# Reading a nanobody interface with an MpsC domain

Target, the Na+-translocating membrane potential-generating system MpsC domain-containing protein from Cyanobacteriota (possibly one domain of it): MNSSALPTRGQLERTLSQRVQAFYRTQLGHQPSRVQCYIADGKITIVLEDSITKPEQLLMENGQEQLAEKVRSDLDKALHPQLSTMIQEIVGIKVVDIFSDATFDTGRSGTIVVLEEAPQLRESQPKRSREENAGVSDE

Starting nanobody: QVQLVESGGGLVQAEGSLRLSCLVSGDLFNVYLVGWYRQAPGKQREFVARIFRSGSTDYADSVRGRFTISKDNSKKTLYLQMGSLQPEDTAVYYCRLSYGDEYWGQGTQVTVSS

Folding the sequences together gives this model.
């Protein structure tokens, strides 16, 4: 297997999305319907759709919003170490910070992962001369 | 092609020391997260130690203070210095590289006798 080539940004993002989706199913027994992961420089943004568990939804429906928010915060804190380990193994870079928040109205949660440095990617430097050439060829 | 070859395993008495090596063929050694895992008979493979591209290290609690991971980018070699070995450290030790994909060596046996 010839695997010495660097991954593209898209390949790494797809791997992250698949692994994160499985991670939440395994850890919380609830699989998000969609996971989007984006790498920009030394940060990873993770957006989960349909991420609120049924117990959290029940608390919200019964007017216990503060308790539901506490449950989400505590679940995130409990999961961050394992999530960080998984992310480090995928991108090869140490995670130096991770933080999460959620919106109960839409059922989304977001996580920002801060890496100690940017992952090295295939075609890691965009060609600025391409934009100039593309502008000329639009004629 | 990435190939990983572990060496340095063997039989050692309790409280003894061993140094494992993992020679990596192929380009880009310096971009991988590299580490050691082990598997005892009848148990699942478990994390031992890792070293990041930056040089930062992590250790499993069971080996912290006794084992030291290091690497030499010019020789493309990963090391594990194991001290104060106990019978519970008996396992096959595997080196691992990861970055997107992952690669494993075939393992080297470490047996610690009492």
């Amino acid at each position: 297997m010839n695997s010495s080539a660097l991954p593209t940004r898209g390949q790494l993002e797809r791997t992250l999305s698949q692994r994160v989706q499985a991670f939440y199913r395994t850890q919380l027994g609830h699989q998000p319907s969609r996971v989007q992961c984006y790498i920009a420089d030394g940060k990873i943004t993770i957006v989960l759709e349909d991420s609120i568990t049924k117990p959290e939804q029940l608390l919200m429906e019964n007017g216990q919003e503060q308790l539901a928010e506490k449950v989400r915060s505590d679940l995130d804190k409990a999961l961050h170490p394992q999530l960080s380990t998984m992310i480090q193994e995928i991108v090869g870079i140490k995670v130096v910070d991770i933080f999460s928040d959620a919106t109960f109205d839409t059922g989304r949660s977001g996580t920002i992962v801060v890496l100690e440095e940017a992952p090295q990617l295939r075609e890691s430097q965009p060609k600025r001369s391409r934009e100039e050439n593309a502008g000329v060829s639009d004629e | 092609q990435v190939q990983l070859v572990e060496s340095g395993g063997g039989l050692v008495q309790a409280e003894g020391s061993l140094r494992l090596s993992c020679l990596v063929s192929g380009d880009l050694f310096n971009v991988y997260l590299v580490g050691w895992y082990r598997q005892a008979p009848g148990k699942q493979r478990e994390f031992v130690a890792r070293i990041f591209r930056s040089g930062s290290t992590d250790y499993a609690d069971s080996v912290r203070g006794r084992f030291t991971i290091s690497k030499d980018n010019s020789k493309k070699t990963l090391y594990l210095q194991m001290g104060s070995l106990q019978p519970e450290d008996t396992a096959v030790y595997y080196c691992r590289l990861s970055y997107g994909d992952e690669y494993w060596g075939q393992g080297t046996q470490v047996t610690v006798s009492s």

The site combines the target's N-terminal stretch around L6 and P7, a helix end and loop from Q88 to K94, and a loop from E116 to Q120. All three of the nanobody's binding loops (CDRs) reach it. Numbering runs sequentially along each chain and follows no antibody scheme.

Every structure here is computed, as is every verdict on whether binding rises, falls or holds. All mutations are in the nanobody, and each design is compared with its parent, the best design so far.

## CDR1, CDR2 and the edges of CDR3

Problem: What happens when the starting nanobody receives D58L in CDR2 and D101E in CDR3?

Solution: Predicted binding is much weaker. D58 grazes target Q88 and K94, whereas leucine makes no steady contact. Position 101 has none before or after, and nanobody Y103 loses target M1. Removing a negative charge near a lysine may be costly, but the two mutations cannot be separated.

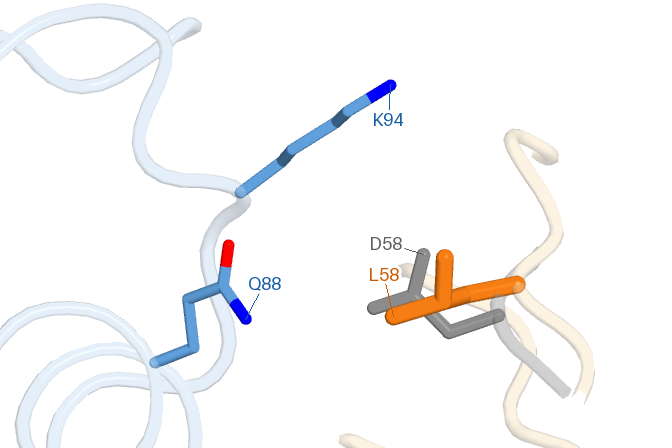
D58L near target Q88 and K94, with the old side chain gray, the new one orange and target residues blue. Here and below, any dashes link polar atoms that lie close in one sampled model; the text goes by what most predictions agree on, which may be fewer bonds.

Problem: How does Y32I in CDR1 compare with the parent?

Solution: It is predicted to bind worse. The tyrosine only brushes target S3, and isoleucine has no lasting contact. Nanobody Y99 and Y103 also lose target L12 and M1, so the effect may be indirect.

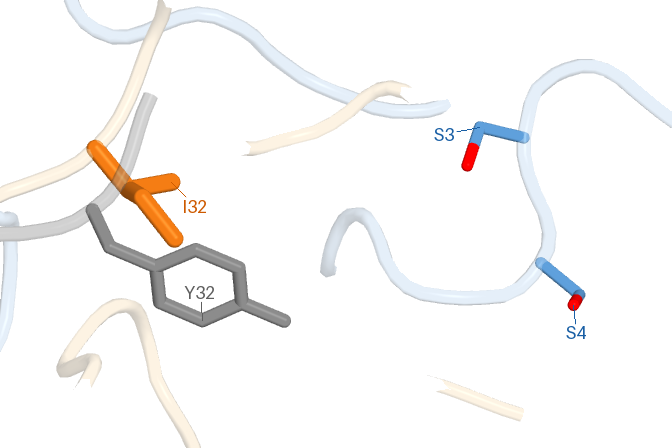
Y32I with target S3 and S4.

Problem: What follows from Y32L together with S54V in CDR2?

Solution: The pair is predicted to weaken binding. L32 loses the light touch on target S3. S54 hydrogen-bonds to target E116, while valine can only rest against it, plausibly a poor trade beside a carboxylate. Nanobody Y99 and Y103 also lose target P119 and M1. Neither mutation can be blamed alone.

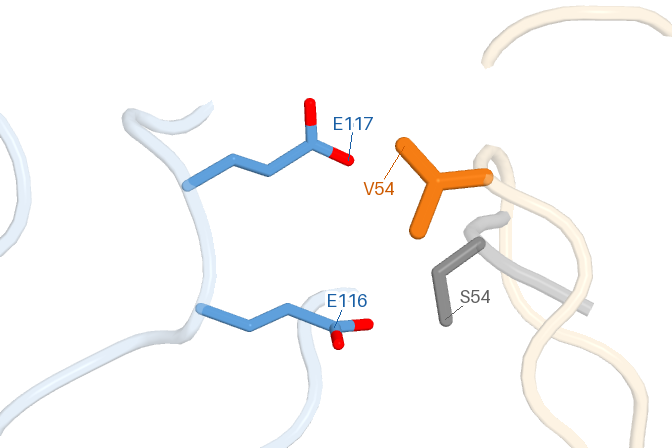
S54V with target E116 and E117.

Problem: How does a design with F52N in CDR2 and Y103S in CDR3 fare?

Solution: It is far inferior by the computed score. In the parent, F52 lies against target Q88, I93 and K94, and Y103 against target M1. With both rings replaced by small polar groups, the model finds no reliable placement for the nanobody, so new contacts cannot be read.

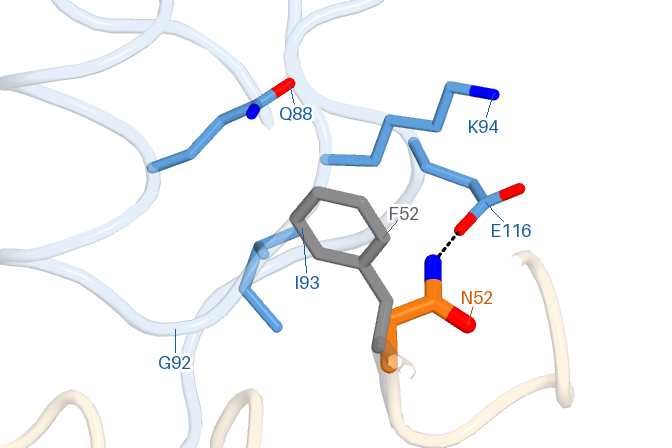
F52N with target Q88, G92, I93, K94 and E116.

Problem: What is the effect of N30S in CDR1 with Y99F in CDR3?

Solution: Predicted binding is stronger, and this design becomes the parent. Position 30 has no steady contact in either form. Y99 touches target L6, P7, L12, V91, P119 and Q120, hydrogen-bonding to the Q120 backbone. F99 keeps P7 and V91, while nanobody S98 gains packing on target E89 and Y103 loses target M1. A ring without a hydroxyl may suit this nonpolar patch despite fewer contacts, though N30S could contribute.

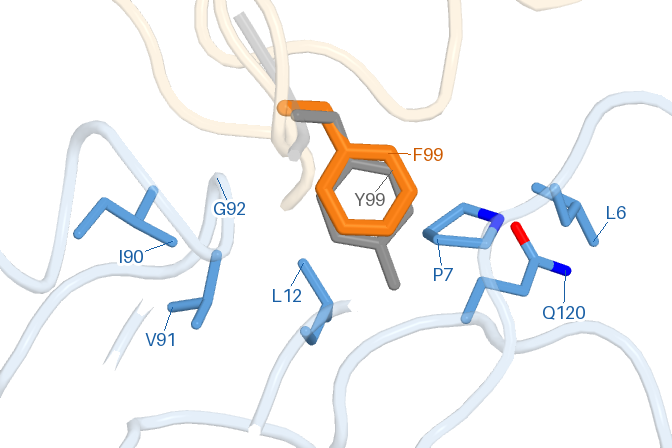
Y99F with target L6, P7, L12, V91 and Q120.

Problem: What happens on adding Y32A and D58E?

Solution: They are predicted to be advantageous, and both carry forward. Y32 has no steady contact in this parent, and alanine just reaches target G92. D58 here forms a salt bridge with target K94, which E58 only grazes. Nanobody D27 and R53 gain hydrogen bonds to target S3 and the A118 backbone, respectively, while R96 loses packing on target E89. The benefit may come from the loops settling differently, and neither mutation can claim it alone.

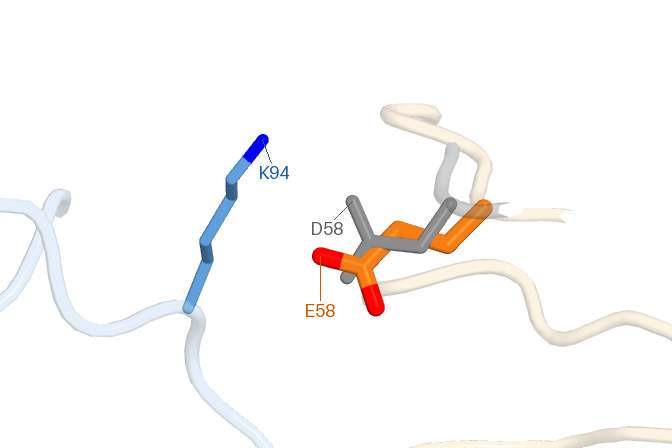
D58E with target K94.

Problem: Does V34M in CDR1 alter predicted binding?

Solution: Yes, the design is predicted to bind worse. Neither side chain steadily touches the target. Nanobody F99 gains target L6, but R53 loses its bond to the target A118 backbone. The longer methionine may disturb the support beneath the loops.

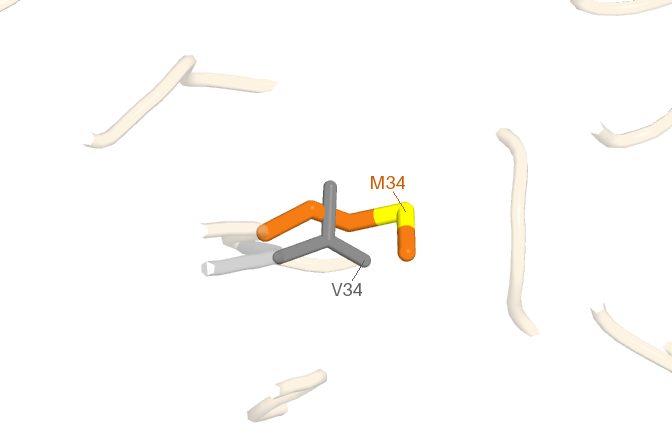
V34M, with no target residue close enough to be drawn.

## Around the target's Q88–K94 segment

Problem: What does S98L in CDR3 do?

Solution: It is predicted to be severely damaging. Serine both packs against target E89 and hydrogen-bonds to its backbone, whereas leucine keeps only the packing. The position seems to need a small side chain that can satisfy a backbone polar group.

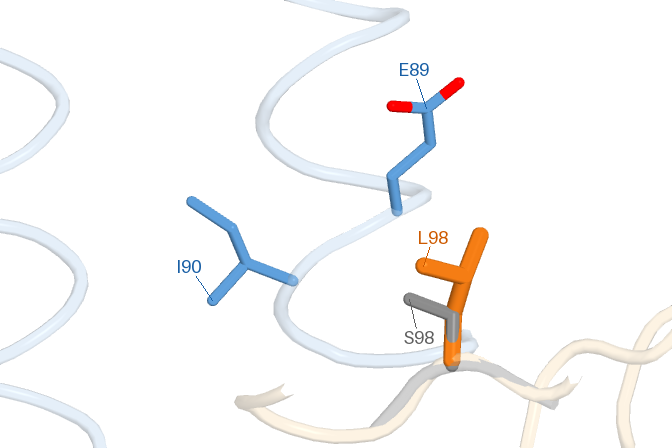
S98L with target E89 and I90.

Problem: How does F52S compare with the parent?

Solution: Predicted binding is far weaker. Phenylalanine covers target Q88, I93 and K94, while serine only skims target G92, K94 and E116. This single mutation suggests that the ring's broad surface matters, since even polar residues such as glutamine and lysine offer carbon chains to pack against.

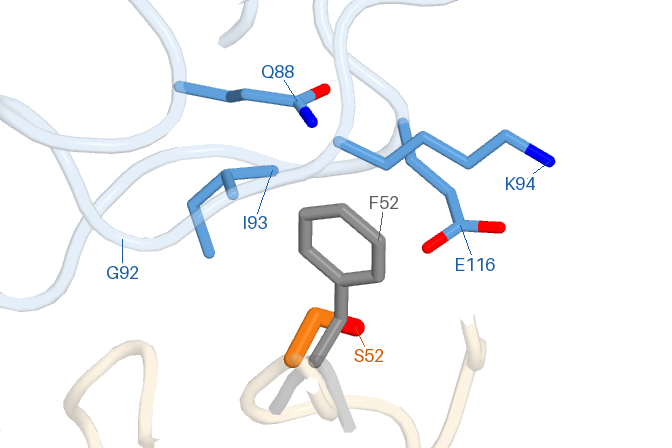
F52S with target Q88, G92, I93, K94 and E116.

Problem: What comes of F52Y with R96K in CDR3?

Solution: The pair is predicted to be tolerated, with about the same result, so the parent stays. Y52 retains the ring's packing and adds a hydrogen bond to target Q88. K96 preserves the salt bridge to target E89. However, nanobody S98 loses its bond to the E89 backbone, and nanobody E102 comes close to that like-charged residue. Gains and losses may cancel.

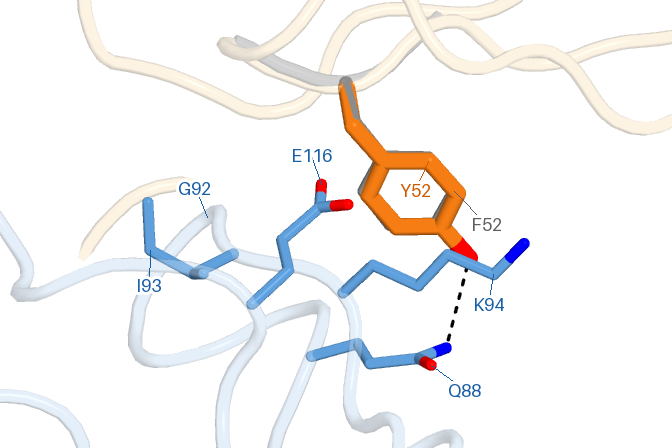
F52Y with target Q88, G92, I93, K94 and E116.

Problem: What if F52Y is paired with F99Y?

Solution: This design is predicted to bind much worse. Y52 again keeps its packing and bonds to target Q88. Y99 retains target P7 and V91, trades P119 for G92, and bonds to the Q120 backbone. Because F52Y appears in a tolerated pair and Y99F in a favorable one, suspicion falls on the hydroxyl at 99. Its hydrogen bond may not repay the cost of leaving water.

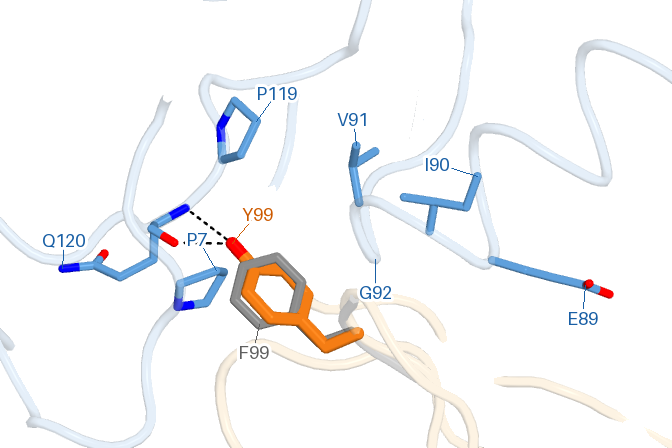
F99Y with target P7, V91, G92, P119 and Q120.

Problem: How does G100I in CDR3 change the prediction?

Solution: It is predicted to strengthen binding, giving a new parent. Isoleucine keeps glycine's backbone-to-backbone hydrogen bond with target I90, adds packing on target P7, and bonds through its backbone to target R19. Nanobody D101 gains a salt bridge with R19, V31 reaches target L6, and R53 pairs backbones with target G92.

Some contacts disappear, namely those of nanobody D27, L28 and R53 with target S3, L6 and Q120, respectively. On balance, the side chain probably fills unused space and steadies CDR3.

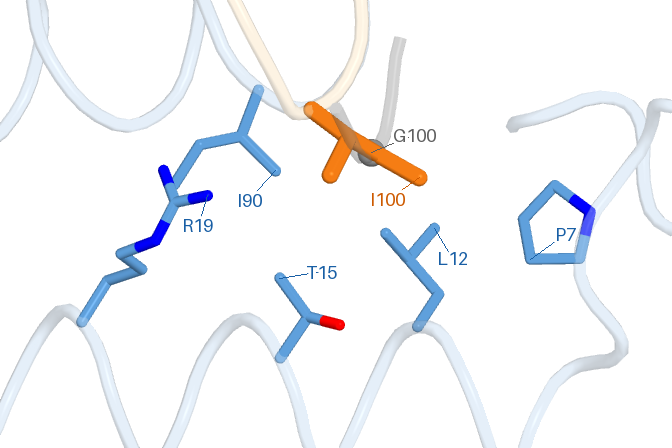
G100I with target P7, L12, T15, R19 and I90.

Problem: What is the result of F52I in this parent?

Solution: It is predicted to weaken binding sharply. Isoleucine holds target K94 but loses Q88 and I93. Nanobody S54 and S56 also lose hydrogen bonds to target E117 and E116. New bonds from nanobody D27 and R50 to target S3 and E89 do not compensate, suggesting that hydrophobicity alone cannot replace the ring.

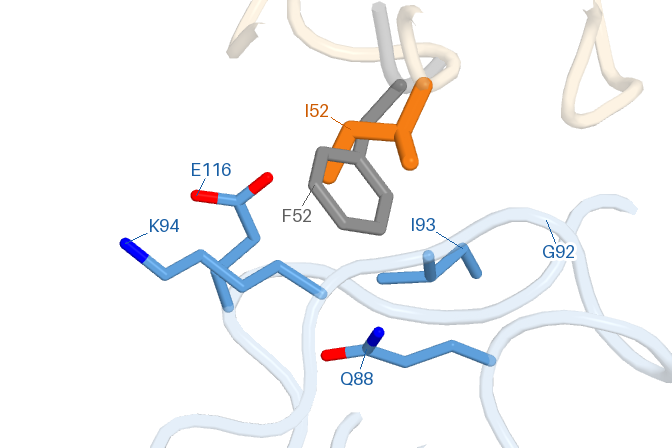
F52I with target Q88, G92, I93, K94 and E116.

Problem: How do F52T and I100L fare together?

Solution: The design is inferior by the computed score. Of the ring's partners, T52 keeps only target K94. L100 preserves isoleucine's contacts and adds target T15, but nanobody D101 loses its salt bridge to target R19, and S54 its bond to target E117. The missing ring is a likely cause, leaving the effect of I100L uncertain.

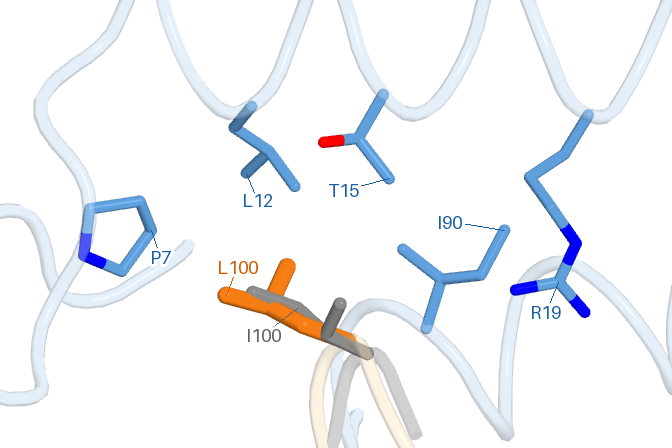
I100L with target P7, L12, T15, R19 and I90.

## The target's N-terminal stretch and its neighbors

Problem: What do V31F and L33H in CDR1 do?

Solution: Together they are predicted to be highly damaging. F31 keeps valine's contacts with target L6 and Q120 and adds S3. H33, like leucine, lies against target E89 and G92. Nanobody R53 shifts its packing from target I93 and E117 to Q120, where it also hydrogen-bonds. Extra bulk at 31 or polarity at 33 could be responsible.

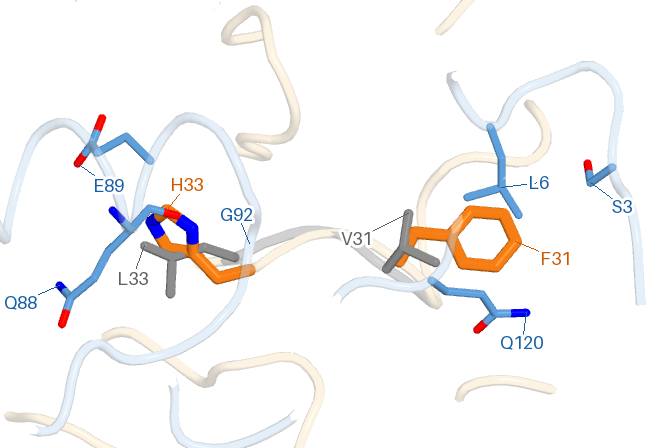
V31F and L33H with target S3, L6, Q88, E89, G92 and Q120.

Problem: How does F99W compare?

Solution: Predicted binding is weaker. In this parent, F99 sits against target L6, P7 and V91, while tryptophan loses L6 despite its size. As with tyrosine, a larger ring bearing a polar group seems to fit this patch less well.

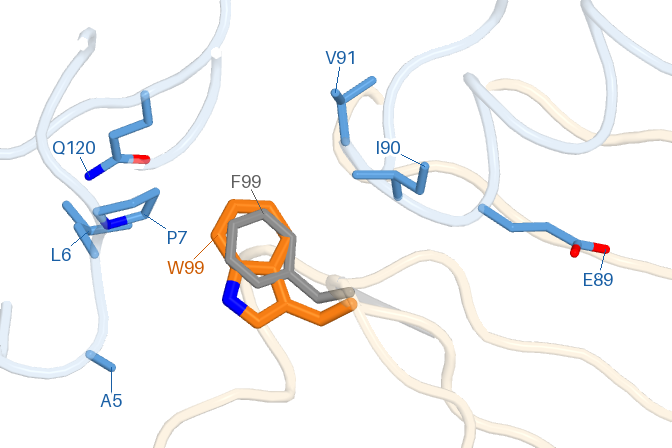
F99W with target L6, P7, V91 and Q120.

Problem: What follows from S98K?

Solution: The design is predicted to bind far worse. Lysine still packs against target E89, but gives up serine's bond to its backbone and brings a positive charge near target R19. Nanobody I100 gains target L12 without rescuing the design. The lost hydrogen bond is shared with S98L, and repulsion may add to the cost.

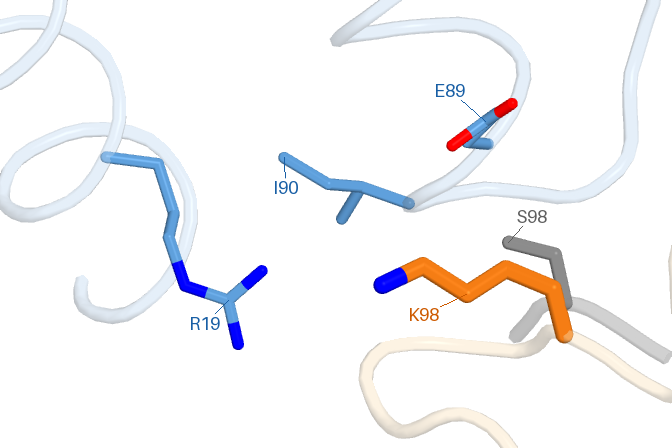
S98K with target R19, E89 and I90.

Problem: What is the effect of L28I in CDR1 with F52L?

Solution: Predicted binding is much weaker. I28 keeps leucine's contact with target A5, and L52 reaches target Q88, I93 and K94 just as the ring does. Yet nanobody S54 and S56 lose their bonds to target E117 and E116, while R50 gains a salt bridge to target E89. The resemblance to F52I suggests that the ring also positions CDR2, although L28I may contribute.

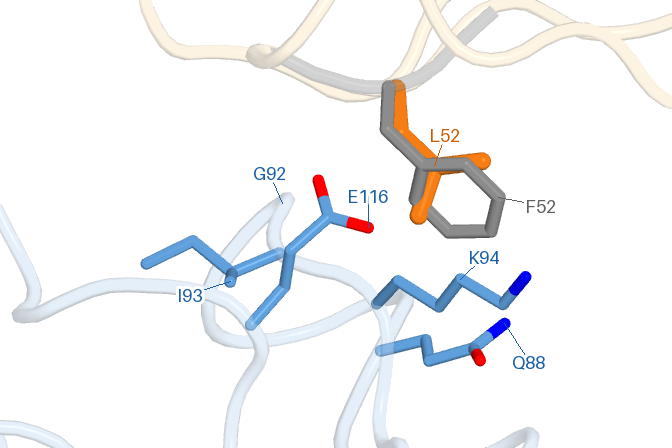
F52L with target Q88, G92, I93, K94 and E116.

## What this target wants from a binder

The best design carries N30S, Y32A, D58E, Y99F and G100I. It is predicted to bind far better than the starting nanobody, with a confidently modelled interface.

Final nanobody: QVQLVESGGGLVQAEGSLRLSCLVSGDLFSVALVGWYRQAPGKQREFVARIFRSGSTEYADSVRGRFTISKDNSKKTLYLQMGSLQPEDTAVYYCRLSFIDEYWGQGTQVTVSS

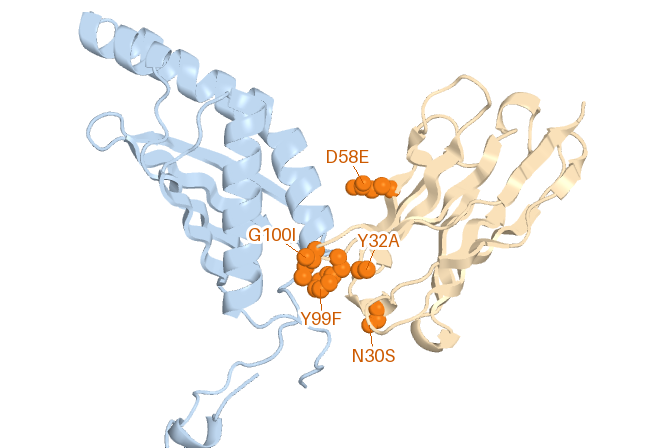
The final complex, with the target pale blue, the nanobody pale orange and side chains that differ from the start as orange spheres.

The predictions favor an aromatic ring at nanobody position 52, covering target Q88, I93 and K94. Phenylalanine serves, and tyrosine is tolerated alongside R96K. In CDR3, they favor a small hydrogen-bonding serine at 98 beside target E89, phenylalanine at 99 against target L6, P7 and V91, and isoleucine at 100 against target P7, with its backbone bonded to target I90 and R19.

Complementary polar groups surround this core in the final model. Nanobody R96 and R53 pair with target E89 and E117, nanobody E58 and D101 with target K94 and R19, and nanobody S54 and S56 with target E116. Nonpolar V31 and L33 in CDR1 lie against target L6 and G92. Most of these side chains are never varied alone, so their individual worth is less certain.

The predictions argue against non-aromatic residues at 52, bulk or positive charge at 98, tyrosine or tryptophan at 99, isoleucine at 32 and methionine at 34. They also caution against judging a design by how many contacts it makes, since an added hydrogen bond or a larger side chain can accompany weaker predicted binding.